# Antibody variants against a cap methyltransferase

The target is cap-specific mRNA (nucleoside-2'-O-)-methyltransferase 1 from *Dictyostelium discoideum*, possibly one domain of it. The site combines partly hydrophobic helices with loops offering charged side chains and exposed backbone.

Target sequence: IFINRAAVKMANIDKLADLLTPIIPVPGKPRDFIYFGDVCAGPGGFTEYVYWKKTRGGKIKGEEGLDLDDVVKGFGFTIKGQCDWNVEKFSKQIPIHNFVKEYGLDDTGNILKSENIRDFSSKVFYNTNGFGLQLFLADGGINTDGKESLQELMLQQLILCQILTMFETIGRGGNFVCKIFDTFTPFTIGLLYLVYQHFQSFSIVKPFTSRPLNSERYIICKNFL

Starting antibody Fv: VH: QVQLVQSGAEVKKPGSSVKVSCKASGYDFYNYAMHWVRQAPGQGLEWIGIIMFSFGLSAYNQKFKGRATITADKSTSTAYMELSSLRSEDTAVYYCARERMDHRDSYYGMDSWGQGTLVTVSS VL: QIQLTQSPSSLSASVGDRVTITCSASSSIWHMYWYQQKPGKAPKAWIYKASSRQSGVPSRFSGSGSGTDYTLTISSLQPEDFATYYCQQTYSKPLTFGGGTKVEIK

The predicted pose of the binder on its target:
């Protein structure tokens, strides 16, 4: 039913960690409402899962006076083009009309540029009335085919930019899920230690739906202090 | 339409430095990385390093550790390679060469090269 | 550092001949890349990912191989094919090139 493996991975992570129930409720919204961010995650599997879960598989539709803005609202940021958001291929049972696609100041969707991070952060700040995000998702990756010699440097920078964007947008009590890889440089370990210090809990998991030889891991951080 | 135009030939004394420029046009400079590769007379190709604008990083061949510095000026679409403490064996043609730098794409090679800059190191 | 050994270092062949150039890596890699360089000119990208031709490369050029052993083949040598051909790896830093194979037309 989901468009790709990312949605299934997110379902497994959420089953383990209970990511979609906000620890600190958003003022002026129903108790279970969340704002969430989803970066580097086109075509949108994680976002599809979050909307599916919060709308109870589409049973909570906005068509009969129920406002989707009282259920869930997402802010997406990913590179424009071939790996862009593909919300048209989400299950048609899932209402998603309030999902905001952002591409940064230069309209490229490139998270590696600081001006795009600042632009995204400002838009989240204004659209959440300064409260910030209750869930931040980062599933960015690097195509290493023919780039193996530079993989370590490229991954460090991508992880840094995703973590920076999280710190600029996450609200108190928010949860953070980020893809990482087995290549633990001293720089990356230092970044993870900084993240560890700012959350009540921190764990690293390999979802059972990941390919066995894949170096992919996810950090799961609950309750931003 | 894609052009990489390098600075002119240089003659240098041992122990000095050289800075070669590479001005890019006809494409989005930010979306490509810039390699520097040299070729000594009658010899093969040797990679010096790369500047990756979209990642804000550079990487170098360890052989040139401490002597090579690769920089760029985005406002003029110009990359630079500076090689210090020159020796006679640094006599070579120095090339800039671009690579499409998209973290989602695989490597397709250095698809456009500058014309080369001859650097001669002699006393 | 991965060393690439090209063989032969030079060759002479007639128009129409089949020419094979080999490139051996000192350890296993995933892909090989090939460049053509004519005298006094910068190299041109020629073959990527072991077997795929760059745009504009004639179909008489083909690449193959895996692991440590790779080849570039010209099925019917033409006068415009005289050049030096270099293999390149990107698997391990530093990026390295083979020593080159000079192809001369008799």
């Amino acid at each position: 039913i989901f468009i790709n493996r990312a949605a299934v991975k997110m379902a497994n992570i959420d089953k383990l960690a209970d990511l979609l129930t906000p620890i600190i409720p958003v003022p002026g919204k129903p108790r279970d409402f969340i704002y969430f961010g989803d970066v580097c995650a086109g075509p949108g599997g994680f976002t599809e899962y979050v909307y599916w879960k919060k709308t109870r598989g589409g049973k909570i539709k906005g068509e009969e006076g129920l406002d989707l803005d009282d259920v869930v609202k997402g802010f997406g940021f990913t590179i424009k083009g071939q790996c862009d958001w593909n919300v048209e291929k989400f299950s048609k049972q899932i209402p998603i009309h309030n999902f905001v696609k952002e591409y940064g100041l230069d309209d490229t969707g490139n998270i590696l540029k600081s001006e795009n991070i600042r632009d995204f952060s400002s838009k989240v700040f204004y659209n959440t009335n300064g409260f910030g995000l209750q869930l931040f998702l980062a599933d960015g990756g690097i195509n290493t085919d023919g780039k193996e010699s530079l993989q370590e440097l490229m991954l460090q920078q991508l992880i840094l930019c995703q973590i920076l964007t999280m710190f600029e947008t996450i609200g108190r009590g928010g949860n953070f899920v980020c893809k990482i890889f087995d290549t633990f440089t001293p720089f990356t370990i230092g970044l993870l230690y900084l993240v560890y210090q700012h959350f009540q809990s921190f764990s690293i998991v390999k979802p059972f739906t990941s390919r066995p030889l894949n170096s992919e891991r996810y950090i799961i951080c609950k309750n931003f202090l | 339409q894609v052009q990489l135009v390098q600075s002119g030939a240089e003659v240098k004394k041992p122990g000095s430095s050289v800075k070669v420029s590479c001005k890019a046009s006809g494409y989005d400079f930010y979306n490509y990385a810039m390699h520097w590769v040299r070729q000594a007379p009658g010899q093969g190709l040797e990679w010096i390093g790369i500047i990756m604008f979209s990642f804000g990083l550079s990487a170098y061949n360890q052989k040139f550790k401490g002597r090579a510095t690769i920089t760029a000026d985005k406002s003029t679409s110009t990359a630079y390679m500076e090689l210090s403490s020159l020796r006679s064996e640094d006599t070579a043609v120095y090339y800039c060469a671009r690579e499409r730098m998209d973290h989602r794409d695989s490597y397709y090679g250095m698809d456009s090269w500058g014309q080369g800059t001859l650097v001669t190191v002699s006393s | 550092q991965i060393q690439l050994t090209q063989s032969p270092s030079s060759l002479s062949a007639s128009v129409g001949d089949r020419v094979t150039i080999t490139c051996s890596a000192s350890s296993s890699i995933w892909h090989m890349y090939w460049y053509q360089q004519k005298p006094g000119k910068a190299p041109k990208a020629w073959i990527y990912k072991a077997s795929s031709r760059q745009s504009g490369v004639p179909s008489r050029f083909s690449g193959s191989g895996s692991g440590t052993d790779y080849t570039l083949t010209i099925s019917s040598l033409q006068p415009e094919d005289f050049a030096t051909y270099y293999c390149q790896q990107t698997y391990s830093k530093p990026l390295t090139f083979g020593g080159g194979t000079k192809v001369e037309i008799k």

Numbering is sequential along each chain. Initially, CDR-H2 rests against target L150, L153 and M154, while CDR-H3 and the light chain hold the target loop from I142 to S149. All structures and outcomes here come from prediction, not from experiment.

## 1. Heavy-chain L57→H, S58→V and H103→A

Together, these substitutions score below the starting design. Heavy-chain L57 originally packs against target L153, which S58 only grazes, and heavy-chain H103 lies on target I142. The variant cannot be placed reliably, so lost packing is only a possible explanation. The starting design stays.

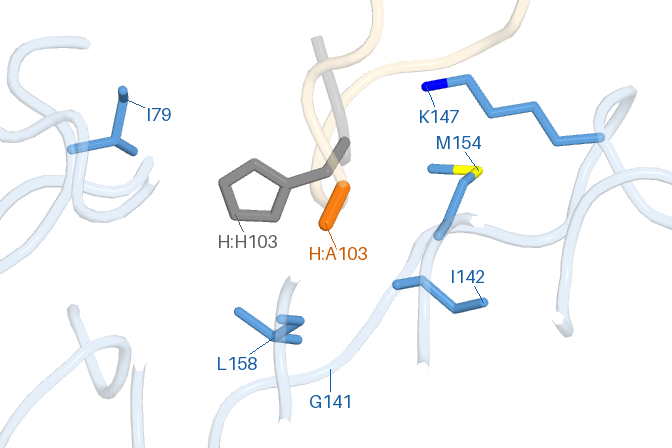
Heavy-chain H103→A, with the old side chain gray, the new one orange, and target residues including I142, M154 and L158 blue. These views use one predicted model apiece and draw its polar contacts as dashes; the description keeps to bonds found in a majority of the models.

## 2. Heavy-chain H103→Y and light-chain K93→F

This variant is predicted to bind more weakly and is set aside. Beforehand, heavy-chain H103 pairs its backbone with target N143, while light-chain K93 scarcely reaches target S149 and L150. The new binding position is uncertain, and neither substitution can be blamed alone.

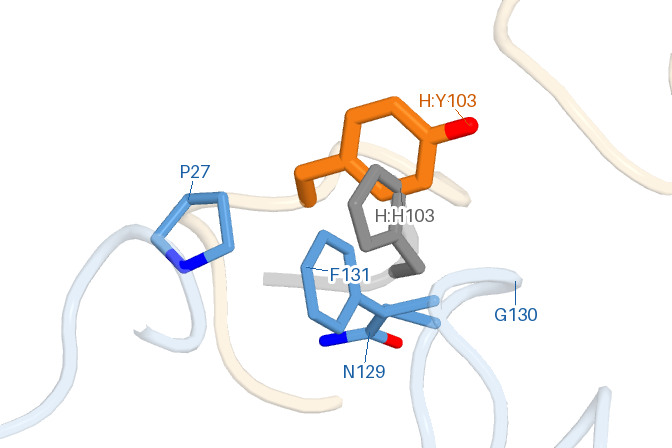
Heavy-chain H103→Y, with the old binder overlaid on the new pose, near target P27, N129 and F131.

## 3. Heavy-chain N31→D and S58→T, light-chain Y91→V

Predicted affinity increases greatly, making this the best design so far. Heavy-chain N31 has no stable contact, whereas D31 forms a salt bridge with target K113, as heavy-chain D28 now does too. Heavy-chain T58 remains peripheral. Light-chain V91 gives up packing on target E148 but keeps the backbone hydrogen bond to target S149.

Elsewhere, heavy-chain W47 and M52 gain packing on target L150 and L153, respectively, while heavy-chain F55 loses some of its own. Charge pairing plausibly helps, but no substitution is isolated.

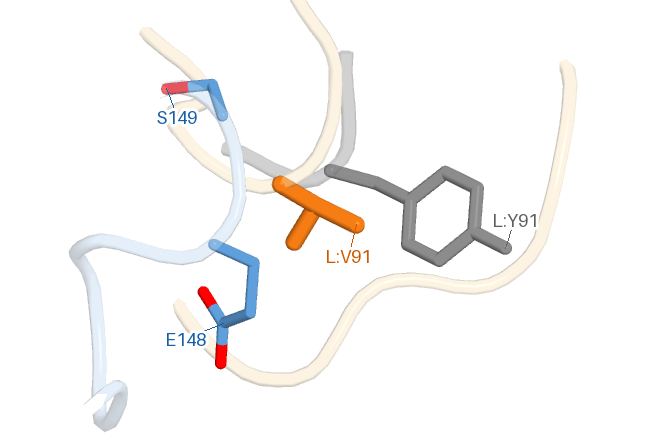
Light-chain Y91→V beside target E148 and S149.

## 4. Heavy-chain D105→E and Y107→K

The pair is predicted to be tolerated, without gain, and is not kept. Heavy-chain E105 packs on target N143 in place of a backbone hydrogen bond to target K147. Heavy-chain K107 loses the tyrosine's contacts with target D145 and G146. New contacts elsewhere may compensate, including heavy-chain D31 bonding to target N110 instead of K113.

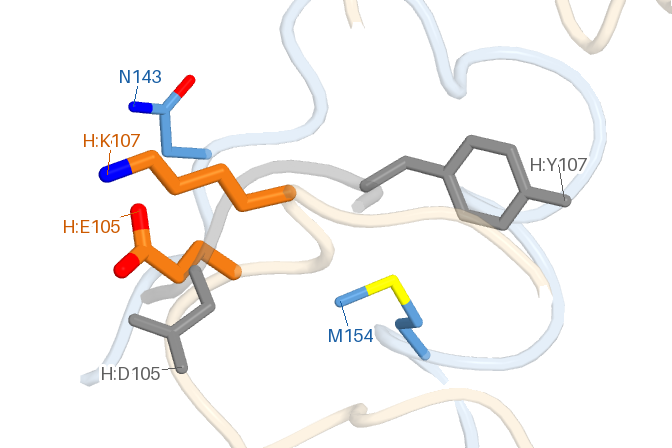
Heavy-chain D105→E and Y107→K, with the old binder overlaid on the new pose, near target N143 and M154.

## 5. Heavy-chain D31→N and T58→S, light-chain V91→S

The modelled interface deteriorates sharply, and the variant is dropped. No dependable pose emerges. Neutral asparagine cannot reproduce the salt bridge to target K113, although serine could in principle keep valine's backbone bond to target S149. The result supports the trial 3 combination without separating its parts.

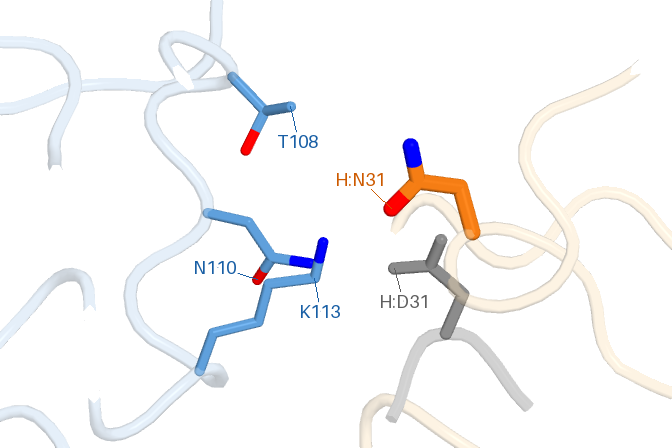
Heavy-chain D31→N near target T108, N110 and K113.

## 6. Heavy-chain Y30→S and S54→D

This variant scores above the best design so far and replaces it. Heavy-chain S30 hydrogen-bonds to target K113, where tyrosine supplied packing. Heavy-chain D54 exchanges serine's bond to the target L112 backbone for bonds to both the backbone and side chain of target S114. A carboxylate can accept several hydrogen bonds, which may suit this polar patch, though either substitution could be responsible.

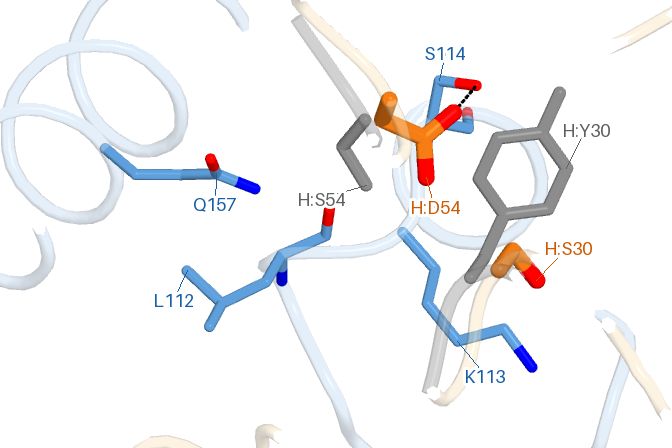
Heavy-chain S54→D and Y30→S with target L112, K113 and S114.

## 7. Heavy-chain L57→I and light-chain H31→K

Predicted affinity decreases steeply, so neither is kept. Heavy-chain L57 lies against target Q156, Q157 and F187, whereas isoleucine meets L153 and Q157. Light-chain K31 loses histidine's hydrogen bond to target D145 and forms no salt bridge: opposite charges also need suitable geometry. Hydrogen bonds to target S114 disappear too, so the damage may be distributed.

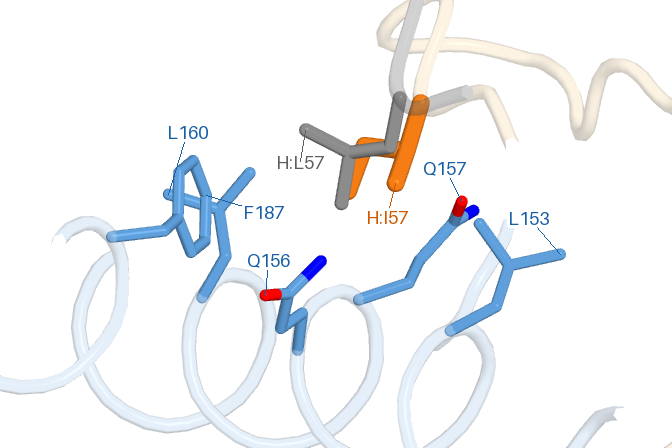
Heavy-chain L57→I among target L153, Q156, Q157 and F187.

## 8. Heavy-chain A59→Y, D102→S and R104→T

The variant scores about level with the best design so far, which stays. Heavy-chain Y59 adds packing on target L150, E152 and L153. Heavy-chain S102 and T104 preserve backbone bonds to target K147 and N143, but the shorter T104 no longer reaches target C83. Gains and losses may cancel.

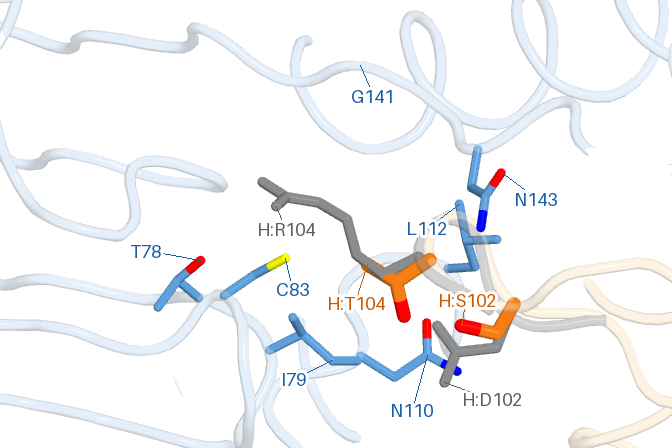
Heavy-chain R104→T and D102→S near target I79, C83 and N143.

## 9. Heavy-chain D102→N and H103→L

Predicted affinity is essentially unchanged, and the pair is not carried forward. Heavy-chain N102 loses the backbone bond to target K147. Heavy-chain L103 keeps contact with target L112 and N143 while trading I142 for L158, suggesting that this pocket accepts a purely hydrophobic side chain.

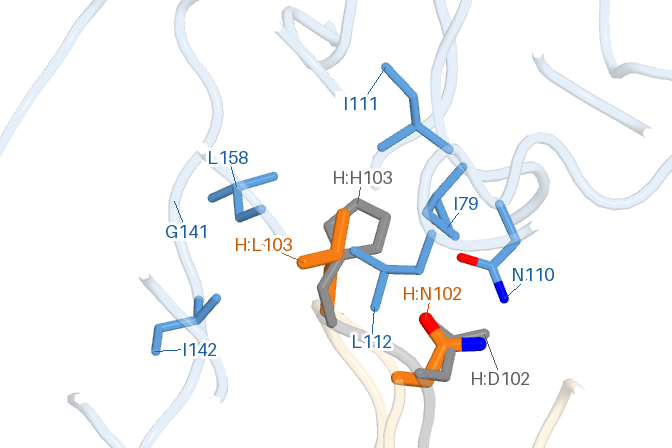
Heavy-chain H103→L and D102→N near target L112, I142 and L158.

## 10. Heavy-chain M101→W, D102→T and H103→Y

The modelled interface improves slightly, and all three are kept. Heavy-chain W101 retains methionine's contact with target M154, adding packing on L150 and a hydrogen bond to Q157. Heavy-chain T102 gains contact with target I79. Heavy-chain Y103 nestles among target C40, I79, I111, L112 and L158.

Larger aromatic rings plausibly fill these hydrophobic spaces better. Tyrosine also appears in trial 2, so that loss may reflect its partner substitution or the different background.

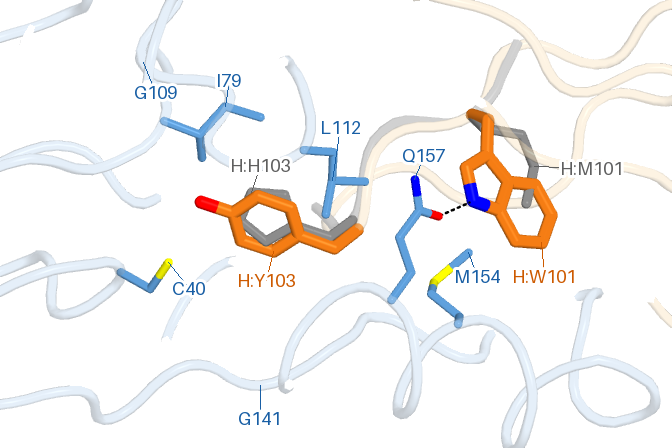
Heavy-chain H103→Y and M101→W with target C40, I79, L112, M154 and Q157.

## 11. Light-chain W30→N

This substitution is predicted to be neutral and is not retained. Asparagine preserves a hydrogen bond to target E148 without tryptophan's packing, suggesting that the large ring contributes little.

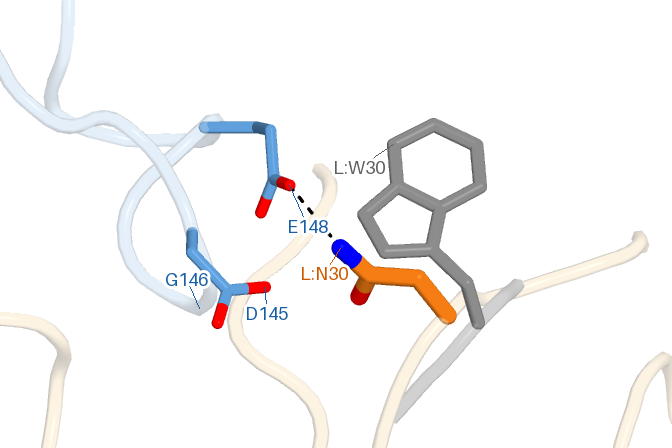
Light-chain W30→N beside target D145, G146 and E148.

## 12. Heavy-chain L57→I

On its own, this substitution is predicted to be damaging, so leucine stays. Isoleucine keeps target Q157 and F187 and gains L153 and L160, but loses Q156. Since the side chains are isomers, branching is a likelier cause than size. The larger loss in trial 7 hints at an added cost from light-chain H31→K, although the backgrounds differ.

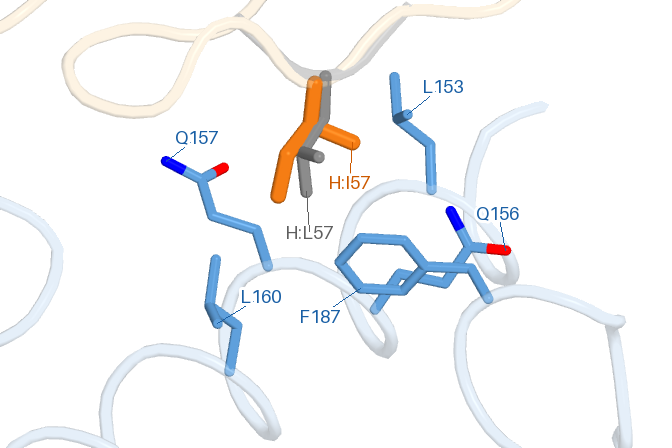
Heavy-chain L57→I with target L153, Q156, Q157, L160 and F187.

## 13. Light-chain W30→S

The variant is predicted to bind slightly more tightly and becomes the best design so far. Serine hydrogen-bonds to target E148 without the ring's packing, and heavy-chain S106 gains contact with target D145. Asparagine also bonds to E148, so the contacts do not clearly explain serine's edge.

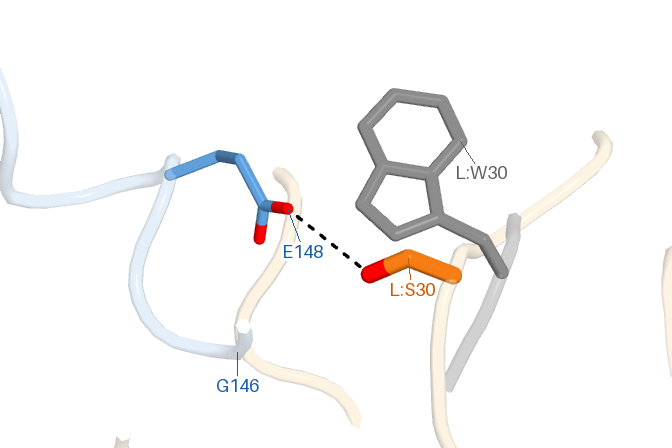
Light-chain W30→S beside target G146 and E148.

## 14. Heavy-chain R104→L and S106→R

Predicted affinity holds steady, and neither is adopted. Heavy-chain L104 reproduces arginine's packing on target I79 and C83, suggesting that charge is dispensable there. Heavy-chain R106 adds a salt bridge to target D145, but light-chain H31 loses its bond to that residue, perhaps offsetting the gain.

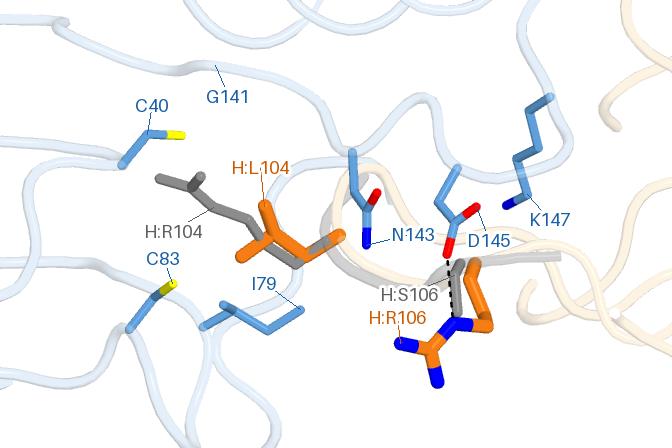
Heavy-chain R104→L and S106→R near target I79, C83 and D145.

## 15. Heavy-chain E99→L

The substitution is predicted to be tolerated but brings no advantage, so glutamate remains. Both side chains only brush target L150, and the contacts gained and lost elsewhere appear to balance.

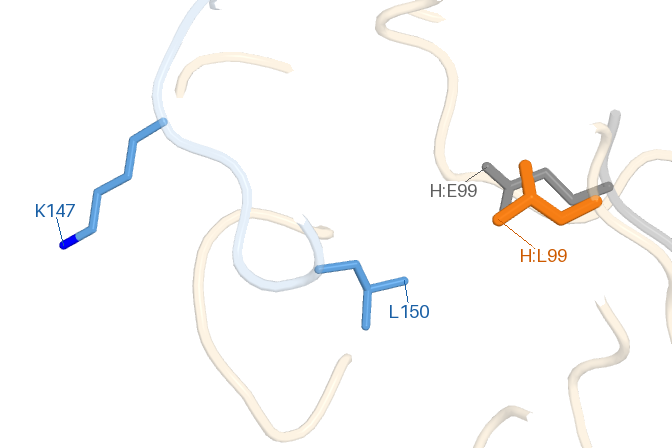
Heavy-chain E99→L near target K147 and L150.

## The resulting design

The best design overall comes from trial 13. It has a confidently modelled interface and scores far above the start. It carries heavy-chain Y30→S, N31→D, S54→D, S58→T, M101→W, D102→T and H103→Y, with light-chain W30→S and Y91→V.

Final sequence: VH: QVQLVQSGAEVKKPGSSVKVSCKASGYDFSDYAMHWVRQAPGQGLEWIGIIMFDFGLTAYNQKFKGRATITADKSTSTAYMELSSLRSEDTAVYYCARERWTYRDSYYGMDSWGQGTLVTVSS VL: QIQLTQSPSSLSASVGDRVTITCSASSSISHMYWYQQKPGKAPKAWIYKASSRQSGVPSRFSGSGSGTDYTLTISSLQPEDFATYYCQQTVSKPLTFGGGTKVEIK

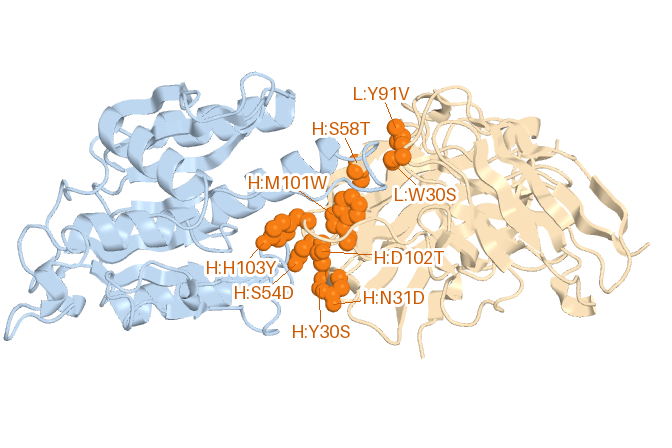
The whole final complex, with the target pale blue, the binder pale orange and side chains that differ from the start as orange spheres.

## What this target wants

Around target K113 and S114, the predictions favor acidic and small polar residues: heavy-chain D28, S30, D31 and D54. For the hydrophobic surfaces they favor heavy-chain F55 and L57 against the helices, W101 over target L150 and M154, and Y103 between target I79 and L158. Most of the substitutions behind these preferences are assessed only in groups.

The target loop from N143 to S149 is held largely through backbone hydrogen bonds from CDR-H3 and light-chain T90 and V91, which may explain why heavy-chain positions 102 and 104 accept varied side chains. Light-chain H31 and K49 engage target D145, and a small polar residue at light-chain position 30 suffices for target E148.

The predictions argue against isoleucine at heavy-chain position 57 and, less certainly, lysine at light-chain position 31. They also caution that extra packing or a new salt bridge need not help when existing contacts are displaced.